Editing a minibinder against UDP-2,3-diacylglucosamine diphosphatase

The target, UDP-2,3-diacylglucosamine diphosphatase from Bacteroidota, possibly a single domain of it: MQIPKGKKIYFASDNHLGAPTKEASYPREKKFVAWLDEIKHDAAVIFLMGDLFDFWFEYKTVVPKGFTRTLGKLAEISDSGIPIHYFVGNHDLWMDGYFQEELNIPVYHKPKEFVFNNKTFFIGHGDGLGHMIRVISA

The starting design, a 64-residue minibinder: MSKPVKVIVVDEDGEEEEVDPDDVKDVSFEYDEETGRFNIFPYGDGVLAHIEIEDDEVTLYIYR

Modelled complex:
């Protein structure tokens, strides 16, 4: 993929929406949605790097309620043709087909390679590789 | 000079400061000479960032 001049590749990680309570996290969700609304004007690709939600699970036709504004903004951006990629972290390991089916957002459980401007990028959630978690723990 | 990576921290006032990539504690960002890959592994709480690619250099902007 060639990145157009003036366009950017964006990353967001570990927002933990819903923590410590949905009420307390609501200002953080509003800030995140506002950020998405701003970057959609110059984003070439958006990477969601895990733990966007403090807890996410899927059971048959049920997903957690309470994140309508975030999901709606992601849907808007995806529908506009901007690629969005989601990497699972520790709090969303049970993420299944919802993001792919409803938002057209692929979900990855392992680091992946991407090619931008003929350069190879190895991108993933820092938790799953050991060296990042050990630095944080020390 | 030789490193194809650069990190810029943007503070709350919008002031930019170039920092040593090895001093960044919430994103692993490096060029791996063995694999020829740019590694990007965010792991801090609430990380917002973007990259810009210019010629052979990749700059990571981190928003504090």
């Amino acid at each position: 993929m060639q990145i157009p001049k003036g366009k950017k590749i964006y990353f967001a990680s570990d927002n933990h929406l819903g923590a410590p309570t949905k009420e307390a996290s609501y200002p953080r969700e509003k800030k995140f949605v506002a950020w998405l609304d701003e970057i959609k004007h110059d984003a070439a690709v958006i990477f969601l790097m895990g733990d966007l939600f403090d807890f996410w699970f899927e059971y048959k036709t049920v997903v957690p309620k309470g994140f309508t504004r975030t999901l709606g903004k992601l849907a808007e951006i995806s529908d506009s043709g901007i690629p969005i990629h989601y990497f699972v972290g520790n709090h969303d390991l049970w993420m299944d087909g919802y993001f792919q089916e409803e938002l057209n957002i692929p979900v990855y459980h392992k680091p992946k390679e991407f090619v931008f401007n003929n350069k190879t990028f190895f991108i993933g959630h820092g938790d799953g590789l050991g060296h990042m978690i050990r630095v944080i723990s020390a | 000079m030789s490193k194809p990576v650069k990190v810029i921290v943007v503070d709350e006032d919008g002031e930019e400061e170039e920092v040593d990539p090895d001093d960044v504690k919430d994103v692993s960002f490096e060029y791996d000479e063995e694999t020829g890959r740019f590694n990007i592994f965010p792991y801090g709480d609430g990380v917002l960032a973007h990259i810009e690619i210019e010629d052979d250099e990749v700059t990571l902007y981190i928003y504090r």

The site centred on two target strands, Lys8 to Ser13 and Lys119 to His125, with neighbouring loops and helices. In the starting design, the binder's fourth strand paired through backbone hydrogen bonds with target Thr120 to Gly126, and its fifth with target Ile9 to Asp14. Binder side chains lay against hydrophobic target residues, including Phe11, Met49, Phe121 and Phe122. All structures and effects on binding were computed, and none was measured.

Variant 1. Changing binder arginine 37 to asparagine, glycine 44 to leucine and alanine 49 to valine put the design far behind the start in the prediction. Arg37 had formed a salt bridge with target Glu113 and rested on Thr120 and Phe122; the shorter, neutral Asn37 reached only Thr120. Leu44, in a loop, added no real contact, while Val49 gained packing against target Phe11. Hydrogen bonds to target Gly124 and Lys119 also disappeared, suggesting disturbed strand pairing, though no single edit could be blamed.

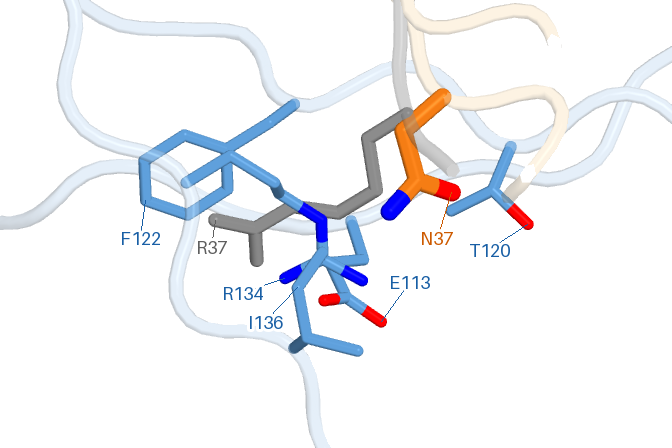
Binder arginine 37 (gray) to asparagine (orange), with target Glu113, Thr120 and Phe122 in blue. The close-ups each come from a single predicted structure, whose polar contacts are dashed; a bond that most other predictions lack is treated as absent in the text.

Variant 2. Glycine 46 to leucine with isoleucine 51 to lysine was expected to reduce affinity. Binder Ile51 had bonded to the backbone of target Ile9 and nestled among Ile9, Phe11 and Phe121. Lys51 held none of these contacts, plausibly because a charge suits such oily surroundings poorly. Leu46 also lost the glycine's backbone bond to target Asp14.

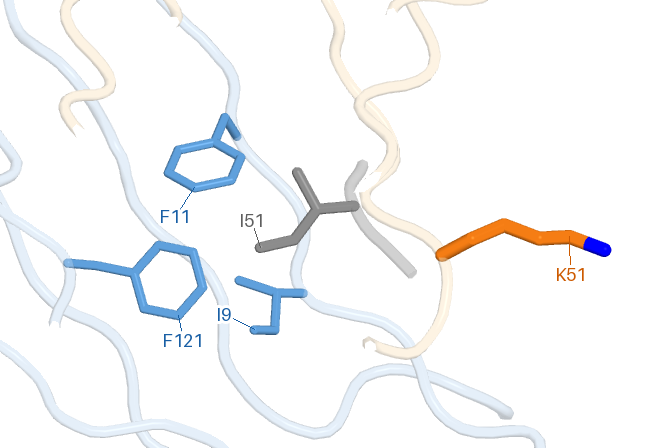
Isoleucine 51 to lysine, beside target Ile9, Phe11 and Phe121.

Variant 3. Asparagine 39 and proline 42 both became phenylalanine, and the prediction stayed about level. Binder Phe39 met target Phe122, as the asparagine had. Phe42 extended the proline's contact with target Met49 to Phe11 and Ser13, and added a backbone bond to Gly124; unlike proline, it has an amide hydrogen to donate. Binder Ile40 lost touch with target Phe11, however, which may have offset the gain.

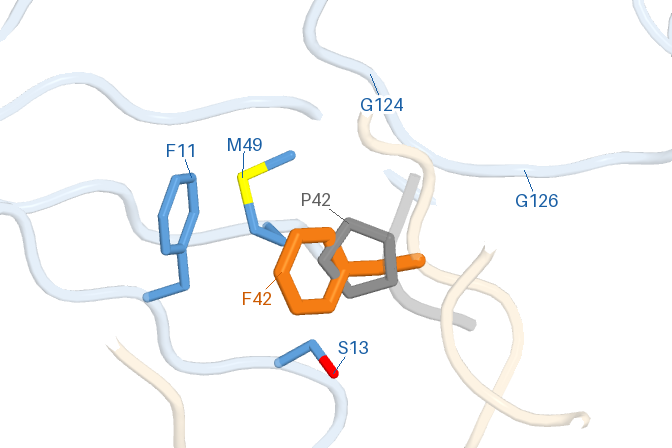
Proline 42 to phenylalanine, with target Phe11, Ser13, Met49, Gly124 and Gly126.

Variant 4. Arginine 37 to glutamine, valine 47 to threonine and histidine 50 to phenylalanine were together predicted to be harmless. Binder Gln37 gave up the salt bridge to target Glu113 but still covered Thr120 and Phe122. Thr47 and Phe50 kept their predecessors' contacts. The bridge therefore appeared dispensable, although a new one between binder Glu52 and target Lys8 may have compensated.

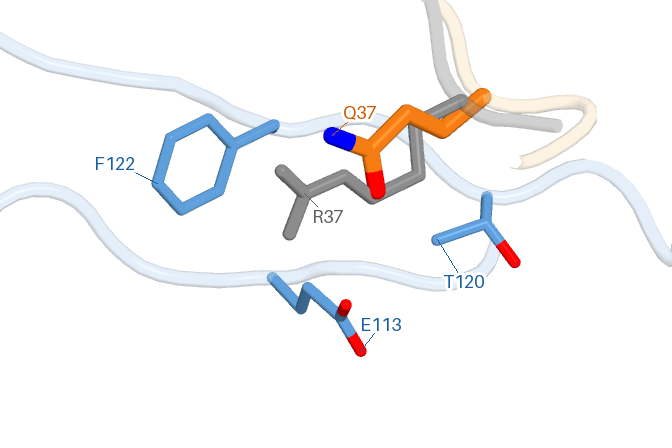
Arginine 37 to glutamine, near target Glu113, Thr120 and Phe122.

Variant 5. With phenylalanine 38 to tryptophan, phenylalanine 41 to tryptophan and leucine 48 to aspartate, the design was inferior by the score. Binder Trp38 preserved the earlier contacts, and Trp41 traded target Ile123 for His125. The clearest loss was at position 48, where leucine had lain against target Ala12 and Trp35. The short, charged aspartate only grazed the surface, making it the likeliest cause.

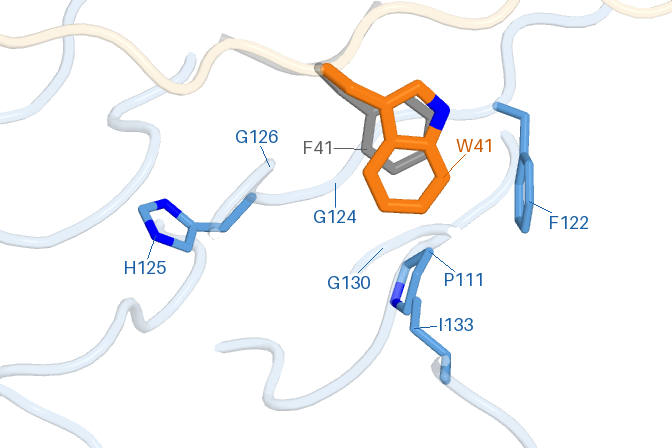
Phenylalanine 41 to tryptophan, with target Pro111, Phe122 and Gly124 to Gly126.

Variant 6. Proline 42 to phenylalanine, paired with isoleucine 53 to valine, made little predicted difference. Binder Phe42 again reached target Phe11 and Ser13 and bonded to Gly124. The smaller Val53 retained target Asn117 and Lys119 but fell short of Phe116 and Phe121, so packing gained at one end of the interface may have been lost at the other.

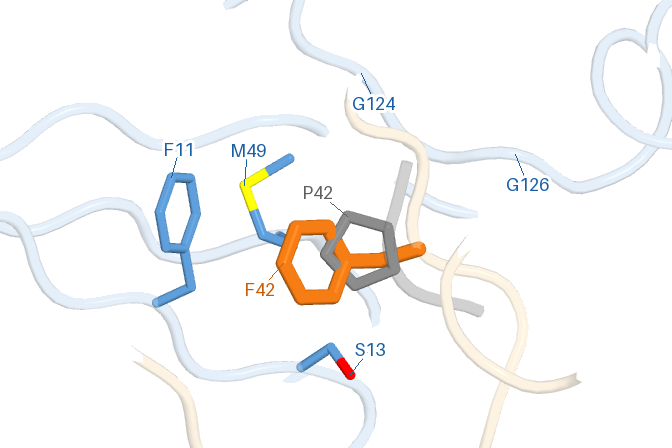
Proline 42 to phenylalanine, among target Phe11, Ser13 and Met49.

Variant 7. Phenylalanine 41 to asparagine and isoleucine 51 to threonine were jointly predicted to be harmful. The ring of binder Phe41 had spread across target Pro111, Phe122 to Gly124, and Gly126; Asn41 offered just a hydrogen bond to the Gly124 backbone. Thr51 maintained strand pairing but packed only against target Phe11. Both edits put polar groups where hydrophobic ones had been, probably at a cost.

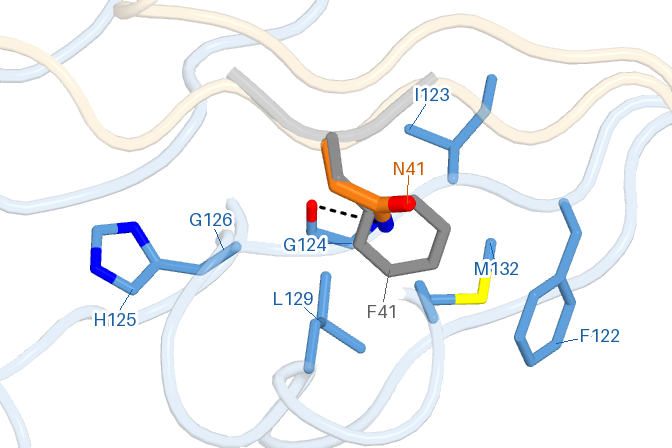
Phenylalanine 41 to asparagine, beside target Phe122 to Gly126.

Variant 8. Isoleucine 40 to tyrosine with phenylalanine 41 to methionine came out roughly even with the running best in the prediction. Binder Tyr40 kept its backbone bonds and target Phe11, exchanging Phe121 for Met49. Met41 only brushed target Gly124 and Gly126. The broad contact of Phe41 was thus not essential here, perhaps because the new tyrosine made up for it.

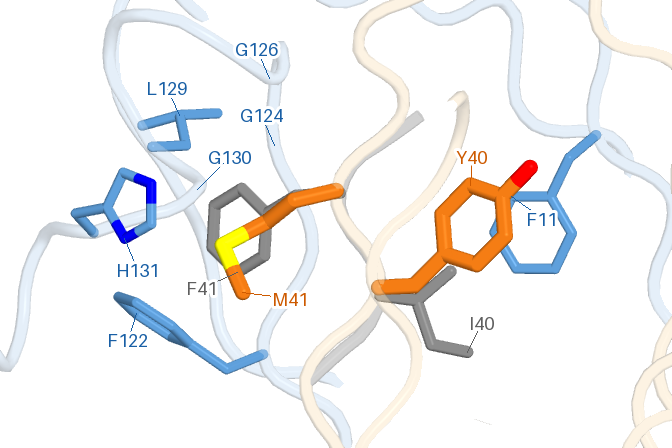
Phenylalanine 41 to methionine and isoleucine 40 to tyrosine, with target Phe11, Phe122, Gly124 and Gly126.

Variant 9. The prediction placed phenylalanine 38 to glutamate with proline 42 to serine behind the running best. Binder Glu38 held its backbone bonds and target Phe121 but no longer lay along Lys119. Ser42 added hydrogen bonds to target Ser13 and Gly124, while binder Gly46 lost its bond to Ser13. The new polar contacts apparently did not repay that loss and the removal of an aromatic ring.

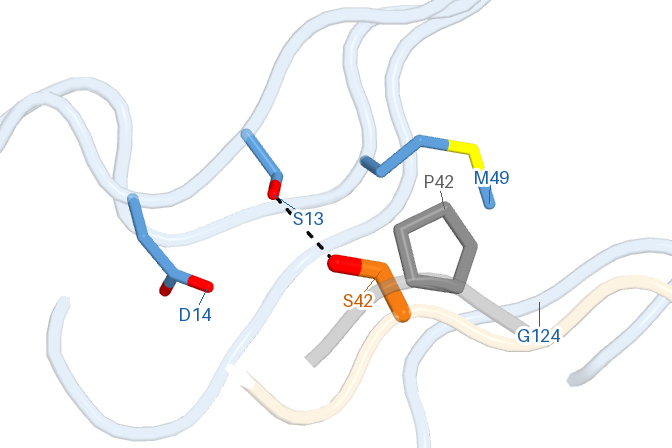
Proline 42 to serine, near target Ser13, Asp14, Met49 and Gly124.

Variant 10. Alanine 49 to phenylalanine and histidine 50 to aspartate left the expected affinity essentially unchanged. Binder Phe49 added packing against target Phe11, and Asp50 sat on Lys8 and Tyr10 as the histidine had. Together with variant 4, this suggested that position 50 tolerated very different side chains.

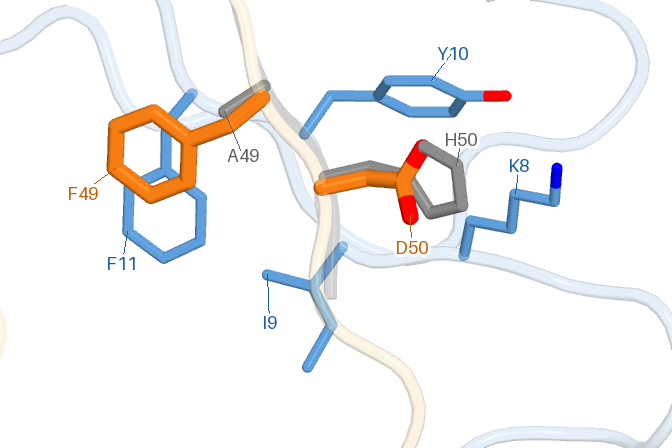
Histidine 50 to aspartate and alanine 49 to phenylalanine, along target Lys8 to Phe11.

Variant 11. Proline 42 to phenylalanine, this time with isoleucine 51 to alanine, came out ahead in the prediction and became the running best. Binder Phe42 made the same contacts as in variants 3 and 6. Ala51 kept the backbone bond to target Ile9 but shed the isoleucine's packing, and binder Leu60 now reached target Phe11. Since Phe42 had brought no net gain alongside Ile51, the small, nonpolar alanine may have let the binder settle better around that target ring. Both edits were carried forward.

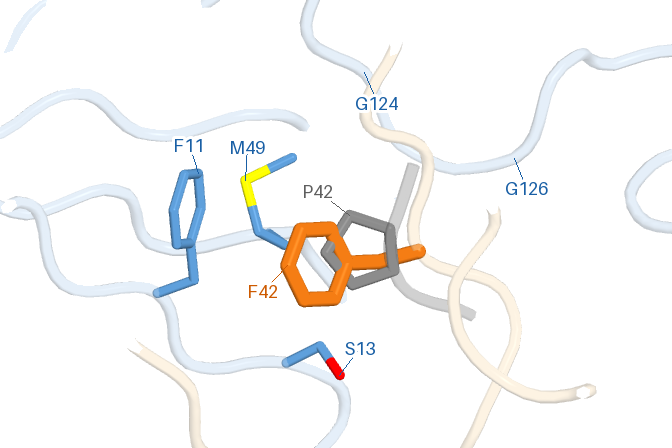
Proline 42 to phenylalanine, facing target Phe11, Ser13, Met49, Gly124 and Gly126.

Variant 12. Valine 5 to methionine with leucine 48 to tyrosine was expected to enhance affinity, and both edits entered the running best. Binder position 5, in the first strand, had no lasting target contact before or after. Tyr48 preserved packing against target Ala12 and Trp35, reached Phe32 and hydrogen bonded to Asn15. A ring with a polar tip seemed to suit this patch, though its contribution was not isolated.

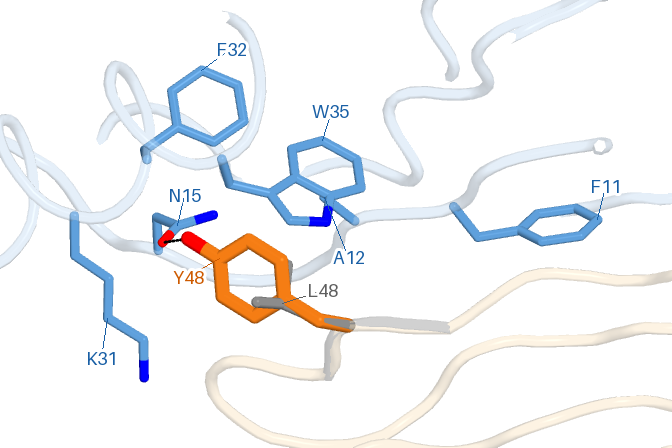
Leucine 48 to tyrosine, with target Ala12, Asn15, Phe32 and Trp35.

Variant 13. Methionine 1 to serine, tyrosine 48 to leucine and glutamate 54 to aspartate gave a design superior by the score, which became the running best. The restored binder Leu48 kept target Ala12 and Trp35 but relinquished Phe32 and Asn15. Positions 1 and 54 made no persistent target contact in either form. The contacts did not explain this gain, and it cast doubt on crediting the previous one to tyrosine.

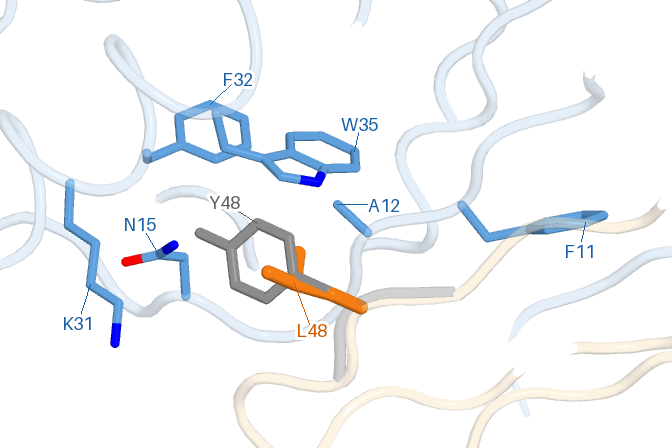
Tyrosine 48 to leucine, with target Ala12, Asn15, Phe32 and Trp35.

Variant 14. Glycine 36 to histidine, phenylalanine 42 to tyrosine and glutamate 52 to glutamine were predicted to be harmful in combination. Binder His36 hardly met the target, and Tyr42 reproduced the phenylalanine's contacts. Gln52 lost the contact with target Lys8, whose positive charge would favor glutamate. Binder Gly46 also lost its bond to target Ser13, and Ala49 its packing on Phe11. The added hydroxyl at position 42 may have fitted poorly, but the causes could not be separated.

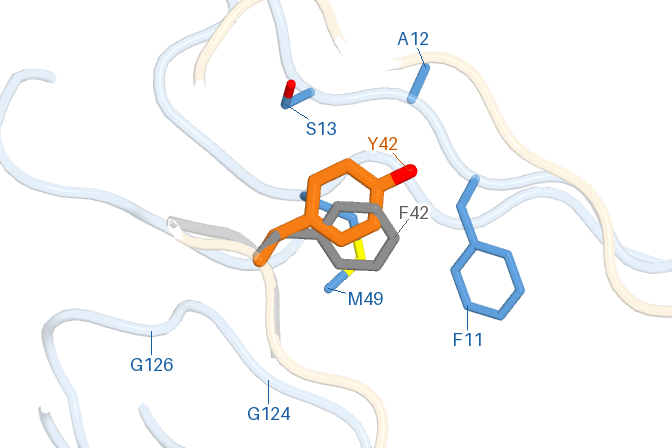
Phenylalanine 42 to tyrosine, beside target Phe11, Ser13 and Met49.

Variant 15. Alanine 51 to isoleucine with valine 58 to isoleucine fell far behind in the prediction. No reliable binding arrangement emerged, so new contacts could not be read. In the running best, binder Ala51 paired with target Ile9, and Val58 rested on Lys119 and Phe121. Enlarging both may have overcrowded this region; Ile51 had been accommodated earlier, even with Phe42, when position 58 was valine.

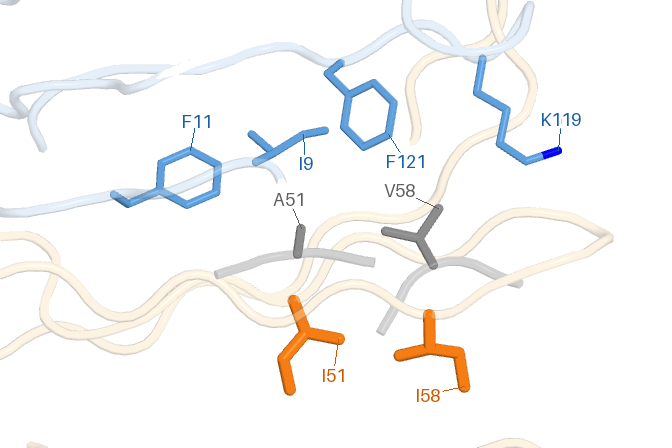
Alanine 51 to isoleucine and valine 58 to isoleucine, overlaid on the earlier pose with target Ile9, Phe11, Lys119 and Phe121.

Variant 16. Aspartate 22 to glutamate, alanine 51 to valine and glutamate 52 to alanine were expected to reduce affinity sharply. Again the model could not place the binder with confidence. Binder Asp22 had only skimmed target Arg134, whereas Ala51 and Glu52 had engaged Ile9 and Lys8. Added bulk at position 51 and loss of the neighbouring acid may together have unsettled this end of the strand pairing.

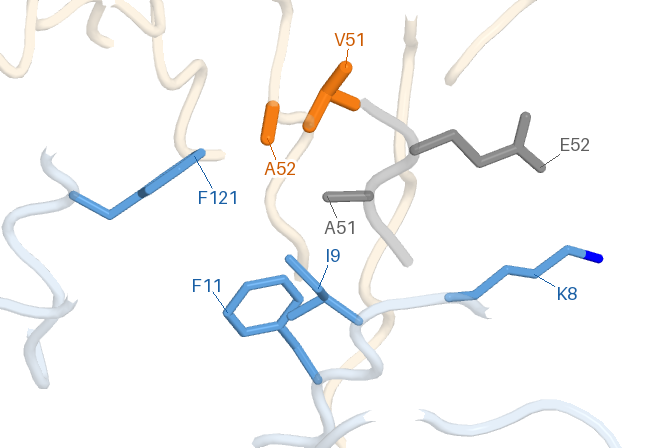
Alanine 51 to valine and glutamate 52 to alanine, overlaid on the earlier pose with target Lys8, Ile9, Phe11 and Phe121.

The best design overall was variant 13, with this sequence: SSKPMKVIVVDEDGEEEEVDPDDVKDVSFEYDEETGRFNIFFYGDGVLAHAEIDDDEVTLYIYR

It carried methionine 1 to serine, valine 5 to methionine, proline 42 to phenylalanine, isoleucine 51 to alanine and glutamate 54 to aspartate. It came out far ahead of the start in the prediction, with a confidently modelled interface that also included a salt bridge from binder Glu30 to target Arg134.

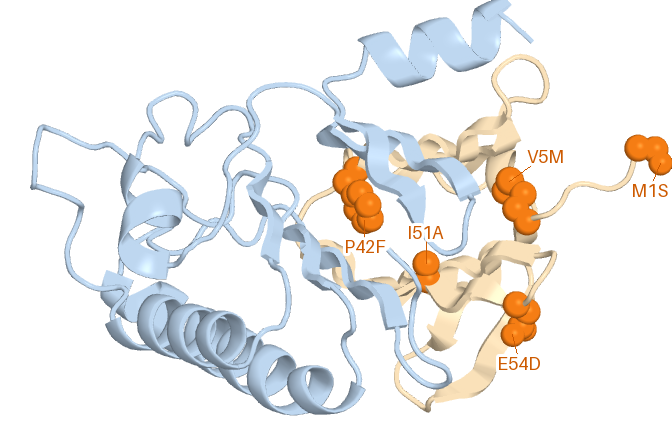
The final complex, with the target pale blue, the binder pale orange and side chains that differ from the start as orange spheres.

For this target, the predictions favored backbone pairing along both target strands, through binder positions 38, 40 and 42 on one side and 46, 47, 49 and 51 on the other. They favored phenylalanine at 42, against target Phe11 and Met49, combined with alanine at 51. Hydrophobic residues suited position 38 by target Phe121, position 41 by Phe122, and position 48, where leucine or tyrosine covered Trp35. Glutamate at 52, beside target Lys8, appeared worth keeping, while positions 39, 47 and 50 tolerated change.

The predictions disfavored variants with charged or small polar residues at 38, 41, 48 or 51, with leucine replacing glycine at 44 or 46, or with renewed bulk at 51 in the final design. Because every variant combined edits, these preferences remained inferences.